# Shaping a nanobody against BLOC-1 subunit 7

The target was subunit 7 of biogenesis of lysosome-related organelles complex 1 (BLOC-1), from Culicoides midges. The binder, a 116-residue nanobody, faced a helical site mixing charged, polar and hydrophobic side chains. All structures and binding outcomes here were computed, not measured.

Target sequence: MMDNESDTSTSLETENFCDNPTRDILAEGFLRLLKPIVDDLEEKVKNTRLQQYDLQRQLQKTLSECYRLSRRDDRNNQDIEAYVTKLINIKHKVTVILNVLQNSQERLNNLHRQIELKEYNLQ

Starting nanobody: QVQLQESGGGLVQAGGSLRLSCAASGNIDEDYEMGWYRQAPGKEREFVAGIARRSTIYADSVKGRFTISRDNAKNTVYLQMNSLKPEDTAVYYCAANDFDEVEQYWGQGTQVTVSS

Modelled complex:
């Protein structure tokens, strides 16, 4: 009676089959290689985003000064207008870059979270 | 604080015209830069046209076909799109900047579909 409560050979083989130690070791090894790569890329995207935000801020300040000068004095409006056009074009290119980097950061954050979840499940 | 609402999108045959509108709520004046961007399926968002006070800028792909304009009394920016091509098919977004802020305000977008 008590001898049969755990004919555990089948249960043990089922647990071993579900918890294959070789697969767990390979999965852990893969995650150890992947995590620092994702962390490094995440840091580089973050730093690039900060640089692009600083550039956009400088562009906006310069545009604000150009518009203020244009209001006060019409003498060089044609020259100022040409520079304003160039600066706005550059600002729009930076805007597109920031959108791409924001999307990249969100995807890296999701990947980072998935790596942590899988590490937790492997113990 | 600015909220933007696009309208005027829809289905049109190649060669046709549409006019998009972007109504702004909040404090928007001539010191705001306003613009239109678009995003086609599977592509990155791209700049289409921009207006700041009296300066207008167009992407090369739309020059001569699209015209941006502004009605400050209605707090509204328009994009007149003529000679539409299938490659103009995209979601069109309105964007606004205060010159003192880094981040832009964005509308929800309006779908433009140009059929062959």
């Amino acid at each position: 009676m008590m001898d049969n409560e755990s004919d555990t050979s089948t249960s043990l083989e089922t647990e071993n089959f579900c918890d294959n130690p070789t697969r767990d070791i390979l999965a852990e090894g893969f995650l150890r290689l992947l995590k620092p790569i994702v962390d490094d890329l995440e840091e580089k995207v973050k730093n690039t985003r900060l640089q692009q935000y600083d550039l956009q801020r400088q562009l906006q300040k310069t545009l604000s000064e150009c518009y203020r000068l244009s209001r006060r004095d019409d003498r060089n409006n044609q020259d100022i207008e040409a520079y304003v056009t160039k600066l706005i074009n550059i600002k729009h290119k930076v805007t597109v870059i920031l959108n791409v980097l924001q999307n990249s950061q969100e995807r890296l954050n999701n990947l980072h979270r998935q790596i942590e979840l899988k590490e937790y499940n492997l113990q | 604080q600015v909220q933007l609402q696009e309208s005027g999108g829809g289905l049109v045959q190649a060669g046709g015209s549409l006019r998009l509108s972007c109504a702004a709520s909040g404090n928007i004046d001539e010191d705001y830069e306003m613009g239109w961007y678009r995003q086609a399926p599977g592509k990155e968002r791209e700049f289409v046209a921009g207006i700041a006070r009296r300066s207008t800028i167009y992407a090369d792909s739309v020059k001569g076909r699209f015209t941006i304009s502004r009605d400050n009394a209605k707090n509204t920016v328009y994009l007149q799109m003529n000679s539409l091509k299938p490659e103009d098919t995209a979601v069109y977004y309105c964007a606004a900047n205060d010159f003192d802020e880094v981040e832009q305000y964005w509308g929800q977008g309006t779908q433009v579909t140009v059929s062959s």

Numbering runs sequentially along each chain rather than following an antibody scheme. The nanobody met the target through its three binding loops, CDR1 to CDR3, and its framework. Each design made one swap in the baseline, the best nanobody so far.

## 1. Methionine in place of Glu101

In silico, this CDR3 swap lowered affinity relative to the baseline. Glu101 had made a backbone hydrogen bond to the target's Gln60, and the variant could not be placed confidently. Methionine keeps the same backbone, so that bond alone did not explain the decline.

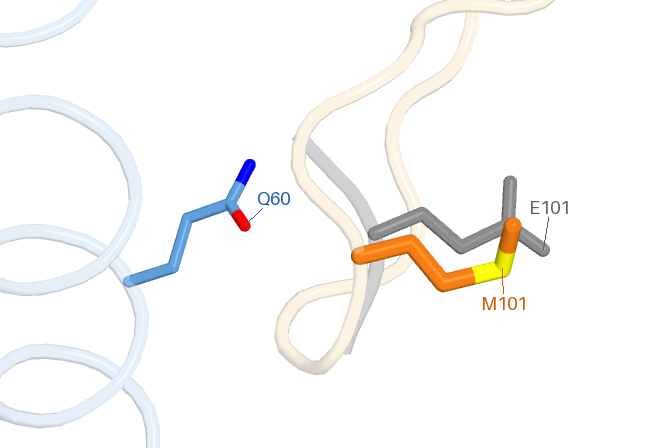
Methionine (orange) in place of Glu101 (gray), with the target's Gln60 in blue. These views use one predicted model apiece and draw its polar contacts as dashes; the discussion ignores those that don't recur across predictions.

## 2. Leucine in place of Phe99

With leucine here in CDR3, the nanobody was predicted to bind worse. Phe99 had rested against the target's Leu63, Ser64 and Tyr67, whereas the variant had no reliable pose. Leucine is also hydrophobic, but probably covered this patch less well than a broad aromatic ring.

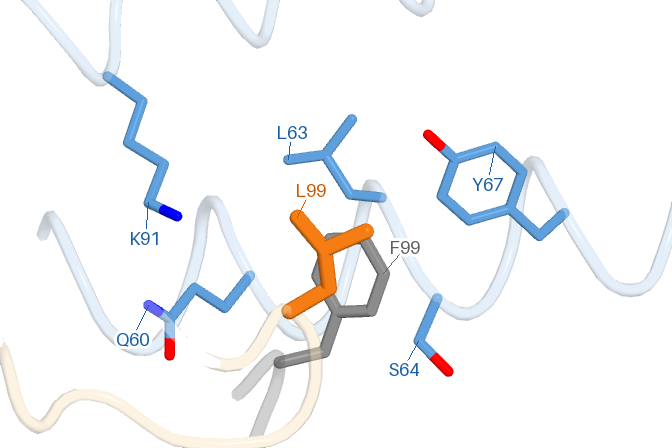
Leucine in place of Phe99, with the target's Gln60, Leu63, Ser64, Tyr67 and Lys91.

## 3. Arginine in place of Ile57

Computed affinity fell far below the baseline after this CDR2 swap. Ile57 had packed against the target's Thr85 and Ile88, and no convincing arrangement emerged with arginine. A long, charged side chain likely suited that largely nonpolar spot poorly.

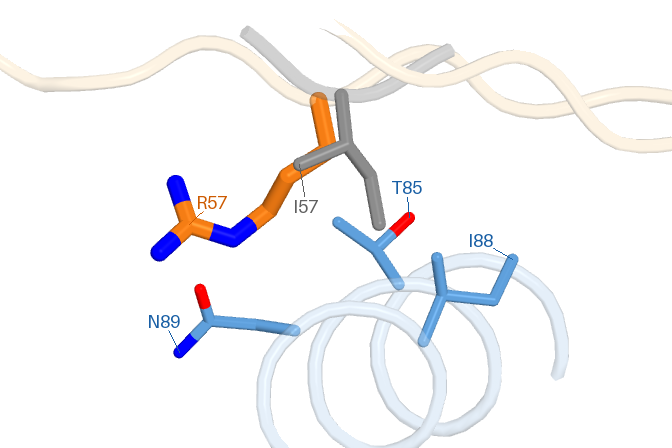
Arginine in place of Ile57, with the target's Thr85, Ile88 and Asn89.

## 4. Threonine in place of Ile57

This variant was predicted to perform on par with the baseline and was not kept. Threonine, branched like isoleucine but smaller, still touched the target's Ile88, though not Thr85.

The pose shifted, bringing the binder's Arg45 into a hydrogen bond with the target's Asn99, which the binder's Trp106 also touched. The nanobody lost a salt bridge, a hydrogen bond and packing with the target's Arg71, His92 and Val100, respectively. Gains and losses may have cancelled.

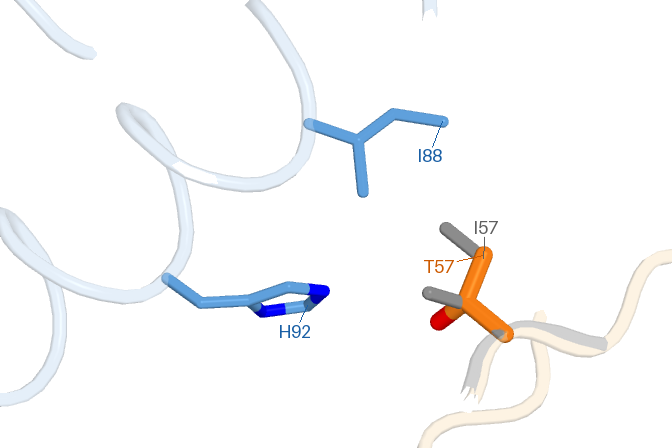
Threonine in place of Ile57, with the old binder laid onto the new pose beside the target's Ile88 and His92.

## 5. Glycine in place of Val102

Modelled affinity declined with this CDR3 swap. Val102 had leaned on the target's Arg57, while the variant's placement was uncertain. Glycine offers no side chain for packing and may also have loosened the loop.

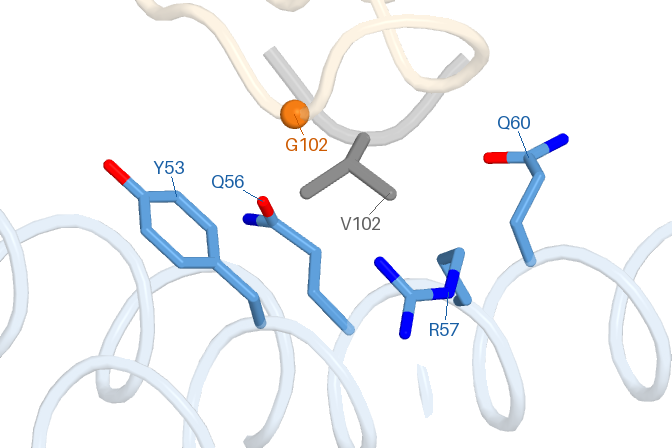
Glycine in place of Val102, with the target's Tyr53, Gln56, Arg57 and Gln60.

## 6. Phenylalanine in place of Glu33

With phenylalanine here in CDR1, the nanobody was expected to bind far worse. Glu33 had formed a salt bridge with the target's Lys91 and a hydrogen bond to its His92. Phenylalanine's ring can make neither, which may explain why no dependable pose appeared.

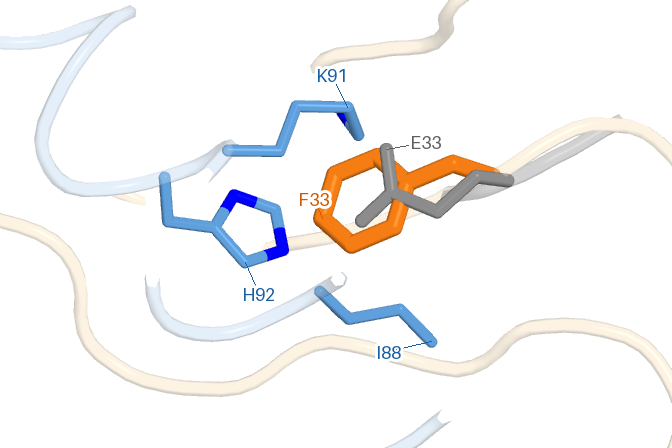
Phenylalanine in place of Glu33, laid onto the earlier pose beside the target's Ile88, Lys91 and His92.

## 7. Tyrosine in place of Gly50

Predicted affinity was retained after this CDR2 swap, and the baseline stood. Gly50 had only grazed the target's His92, while tyrosine packed against its Ile88 and His92 and hydrogen-bonded to its Lys91. The binder's Arg54 also gained a hydrogen bond to the target's Ser70.

Losses may have offset these additions: the binder's Asp31, Glu33 and Arg53 gave up their respective links to the target's Arg71, His92 and Tyr67.

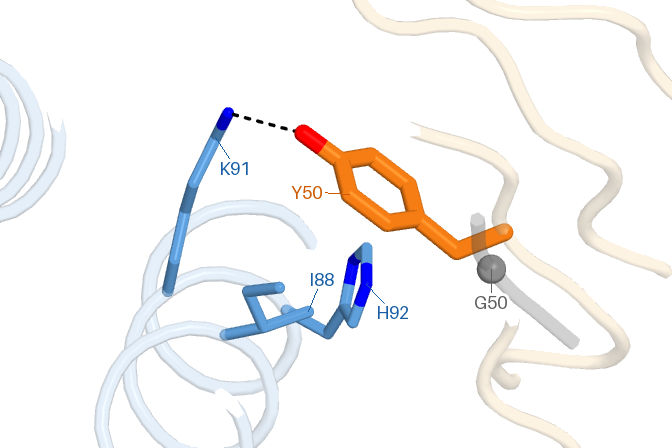
Tyrosine in place of Gly50, with the target's Ile88, Lys91 and His92.

## 8. Leucine in place of Gly50

The leucine variant performed worse than the baseline in the predictions. Glycine's faint contact with the target's His92 gave way to an unresolved pose. Size alone seemed an unlikely cause, since tyrosine had been tolerated, but leucine's branched shape may have fitted badly.

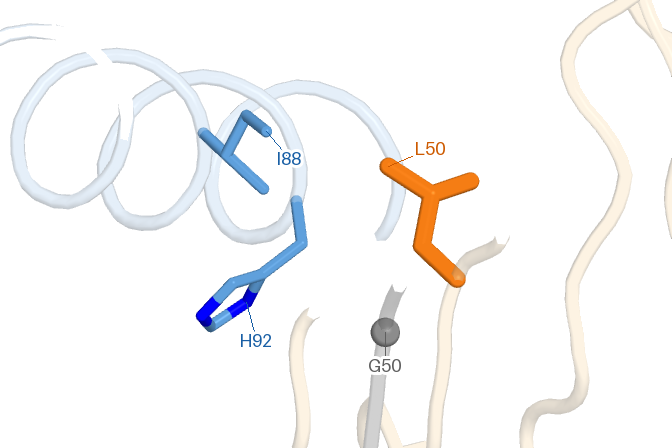
Leucine in place of Gly50, with the target's Ile88 and His92.

## 9. Isoleucine in place of Val102

In silico, affinity was on par with the baseline, which stayed unchanged. Isoleucine lay against the target's Arg57 just as valine had, so its extra carbon apparently added little.

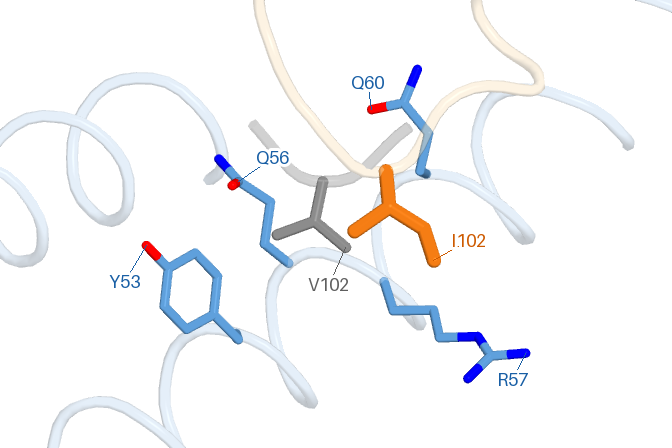
Isoleucine in place of Val102, with the target's Tyr53, Gln56, Arg57 and Gln60.

## 10. Leucine in place of Gln104

With this CDR3 swap, predicted binding was about the same, and the baseline held. Gln104 had brushed the target's Lys91 and Thr95, and leucine packed more fully on that threonine. The binder's Glu101 lost its backbone hydrogen bond to the target's Gln60, perhaps making an even trade.

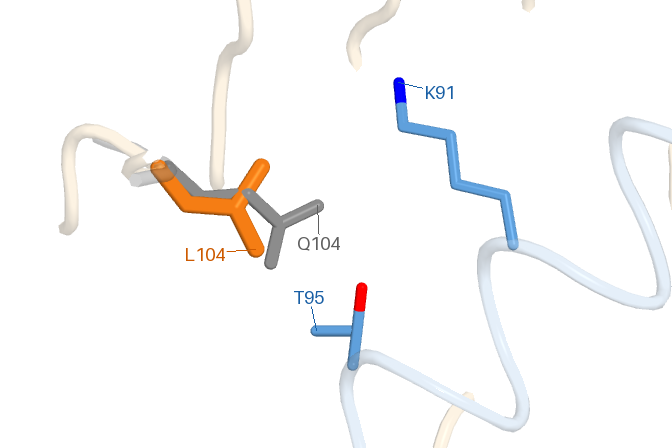
Leucine in place of Gln104, with the target's Lys91 and Thr95.

## 11. Glutamine in place of Val102

Computed affinity diminished versus the baseline. Valine's packing on the target's Arg57 had no clear replacement, as the variant's pose was uncertain. Flexible, neutral glutamine may have sacrificed a compact contact without adding a compensating attraction.

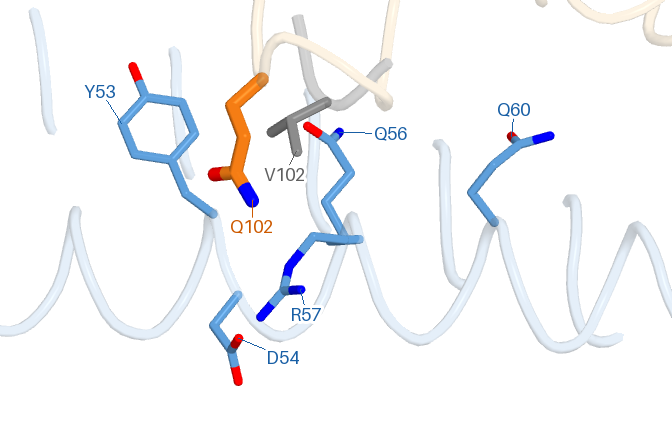
Glutamine in place of Val102, with the target's Tyr53, Asp54, Gln56, Arg57 and Gln60.

## 12. Valine in place of Ala52

This CDR2 variant was predicted to perform worse than the baseline. Ala52 had lightly touched the target's Tyr67 and Ile88, and valine yielded no trustworthy placement. There may have been too little room for branching.

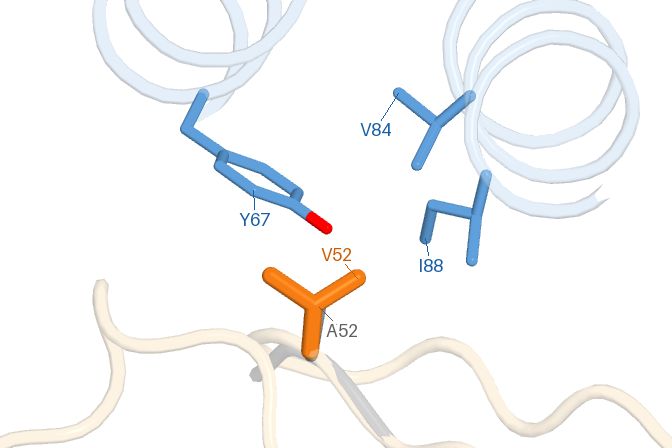
Valine in place of Ala52, laid onto the earlier pose beside the target's Tyr67, Val84 and Ile88.

## 13. Proline in place of Glu30

Modelled affinity roughly matched the baseline, and this CDR1 swap was set aside. Neither residue made steady contact with the target, which may be why removing a charge and restricting the backbone mattered little.

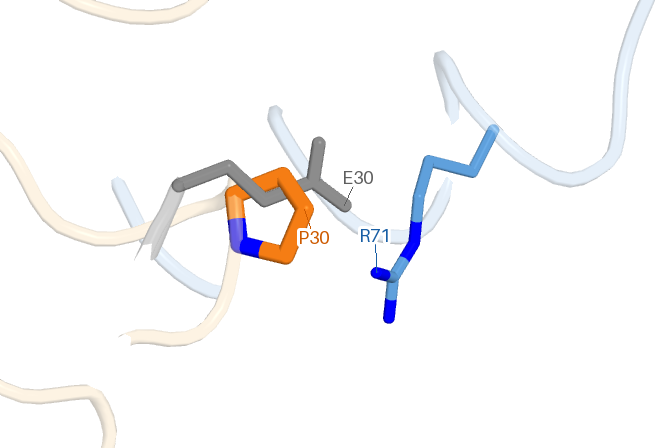
Proline in place of Glu30, with the target's Arg71.

## 14. Proline in place of Gly50

With proline here, the nanobody was expected to bind worse. Glycine had scarcely reached the target's His92, so contacts did little to explain the decline or the variant's uncertain pose. Proline's ring may have strained the local backbone.

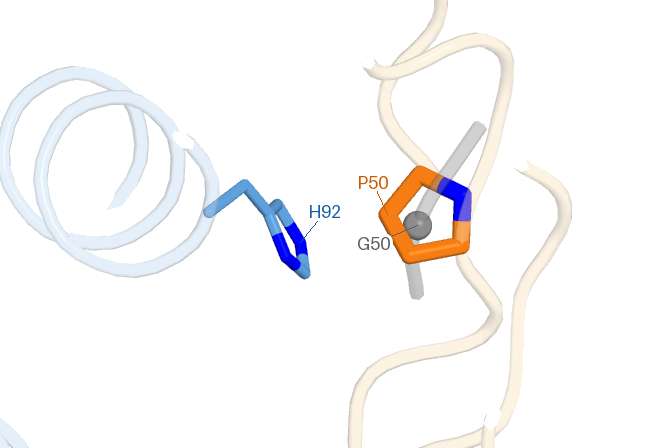
Proline in place of Gly50, with the target's His92.

## 15. Aspartate in place of Asn97

Predicted affinity improved greatly with this CDR3 swap, and the design became the baseline. Asn97 had only skimmed the target's Gln60 and Lys91. Aspartate, similar in shape but negatively charged, formed a salt bridge with that lysine, the likeliest source of the gain.

Elsewhere, the binder's Glu33 gained packing on the target's His92, and the binder's Gln104 hydrogen-bonded to the target's Thr95. Hydrogen bonds from the binder's Tyr37 and Glu101 to the target's His92 and Gln60, respectively, disappeared.

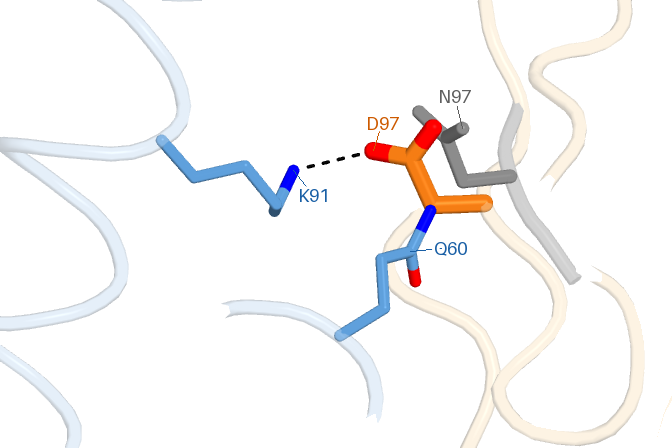
Aspartate in place of Asn97, with the target's Gln60 and Lys91.

## 16. Glutamate in place of Val102

This variant was predicted to perform far better than the Asp97 baseline and replaced it. Valine had packed on the target's Arg57, whereas glutamate settled against the target's Gln60, which also gained a hydrogen bond from the binder's Asp97.

Attraction to the target's nearby Arg57 and Lys61 may have helped, although no salt bridge to either appeared. Neutral glutamine's poorer showing fitted that reading, but it was tested without Asp97, so the comparison did not isolate charge.

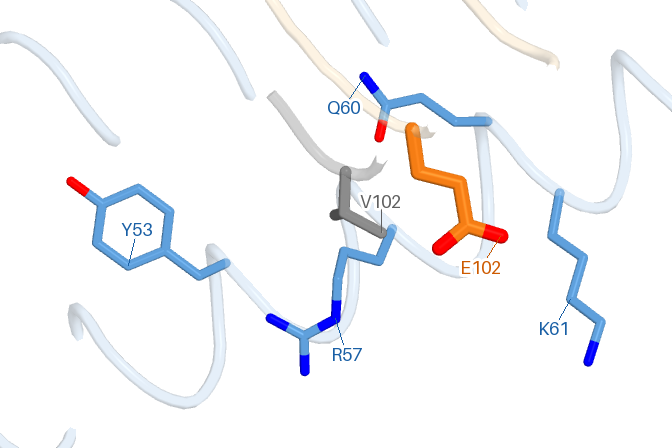
Glutamate in place of Val102, with the target's Tyr53, Arg57, Gln60 and Lys61.

## What this target wants from a binder

The best design carried aspartate in place of Asn97 and glutamate in place of Val102. It had a confidently modelled interface and was predicted to bind far better than the start.

Final nanobody: QVQLQESGGGLVQAGGSLRLSCAASGNIDEDYEMGWYRQAPGKEREFVAGIARRSTIYADSVKGRFTISRDNAKNTVYLQMNSLKPEDTAVYYCAADDFDEEEQYWGQGTQVTVSS

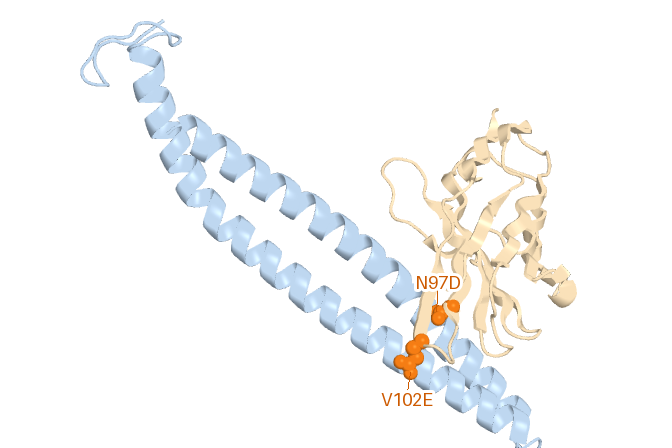
The final complex, with the target pale blue, the binder pale orange and its changed side chains, Asp97 and Glu102, as orange spheres.

The predictions favored acidic side chains at binder positions 33 and 97, both pairing with the target's Lys91, and, alongside Asp97, glutamate at 102 beside the target's Gln60. They also favored the binder's aromatic Phe99 on the target's Leu63, Ser64 and Tyr67, and a compact, branched residue at binder position 57 against the target's Ile88.

Other contacts persisted in the final model but were never tested by a swap. The binder's Asp31 paired with the target's Arg71, while the framework's Tyr37, Phe47 and Trp106 together covered the target's His92, Thr95 and Val96.

On the binder, the predictions most strongly disfavored phenylalanine at 33 and arginine at 57. They also went against leucine or proline at 50, valine at 52, leucine at 99, methionine at 101, and glycine or glutamine at 102. Extra packing at 50 or 104 merely broke even, while both large predicted gains came from adding acidic residues to CDR3 near the target's positive charges.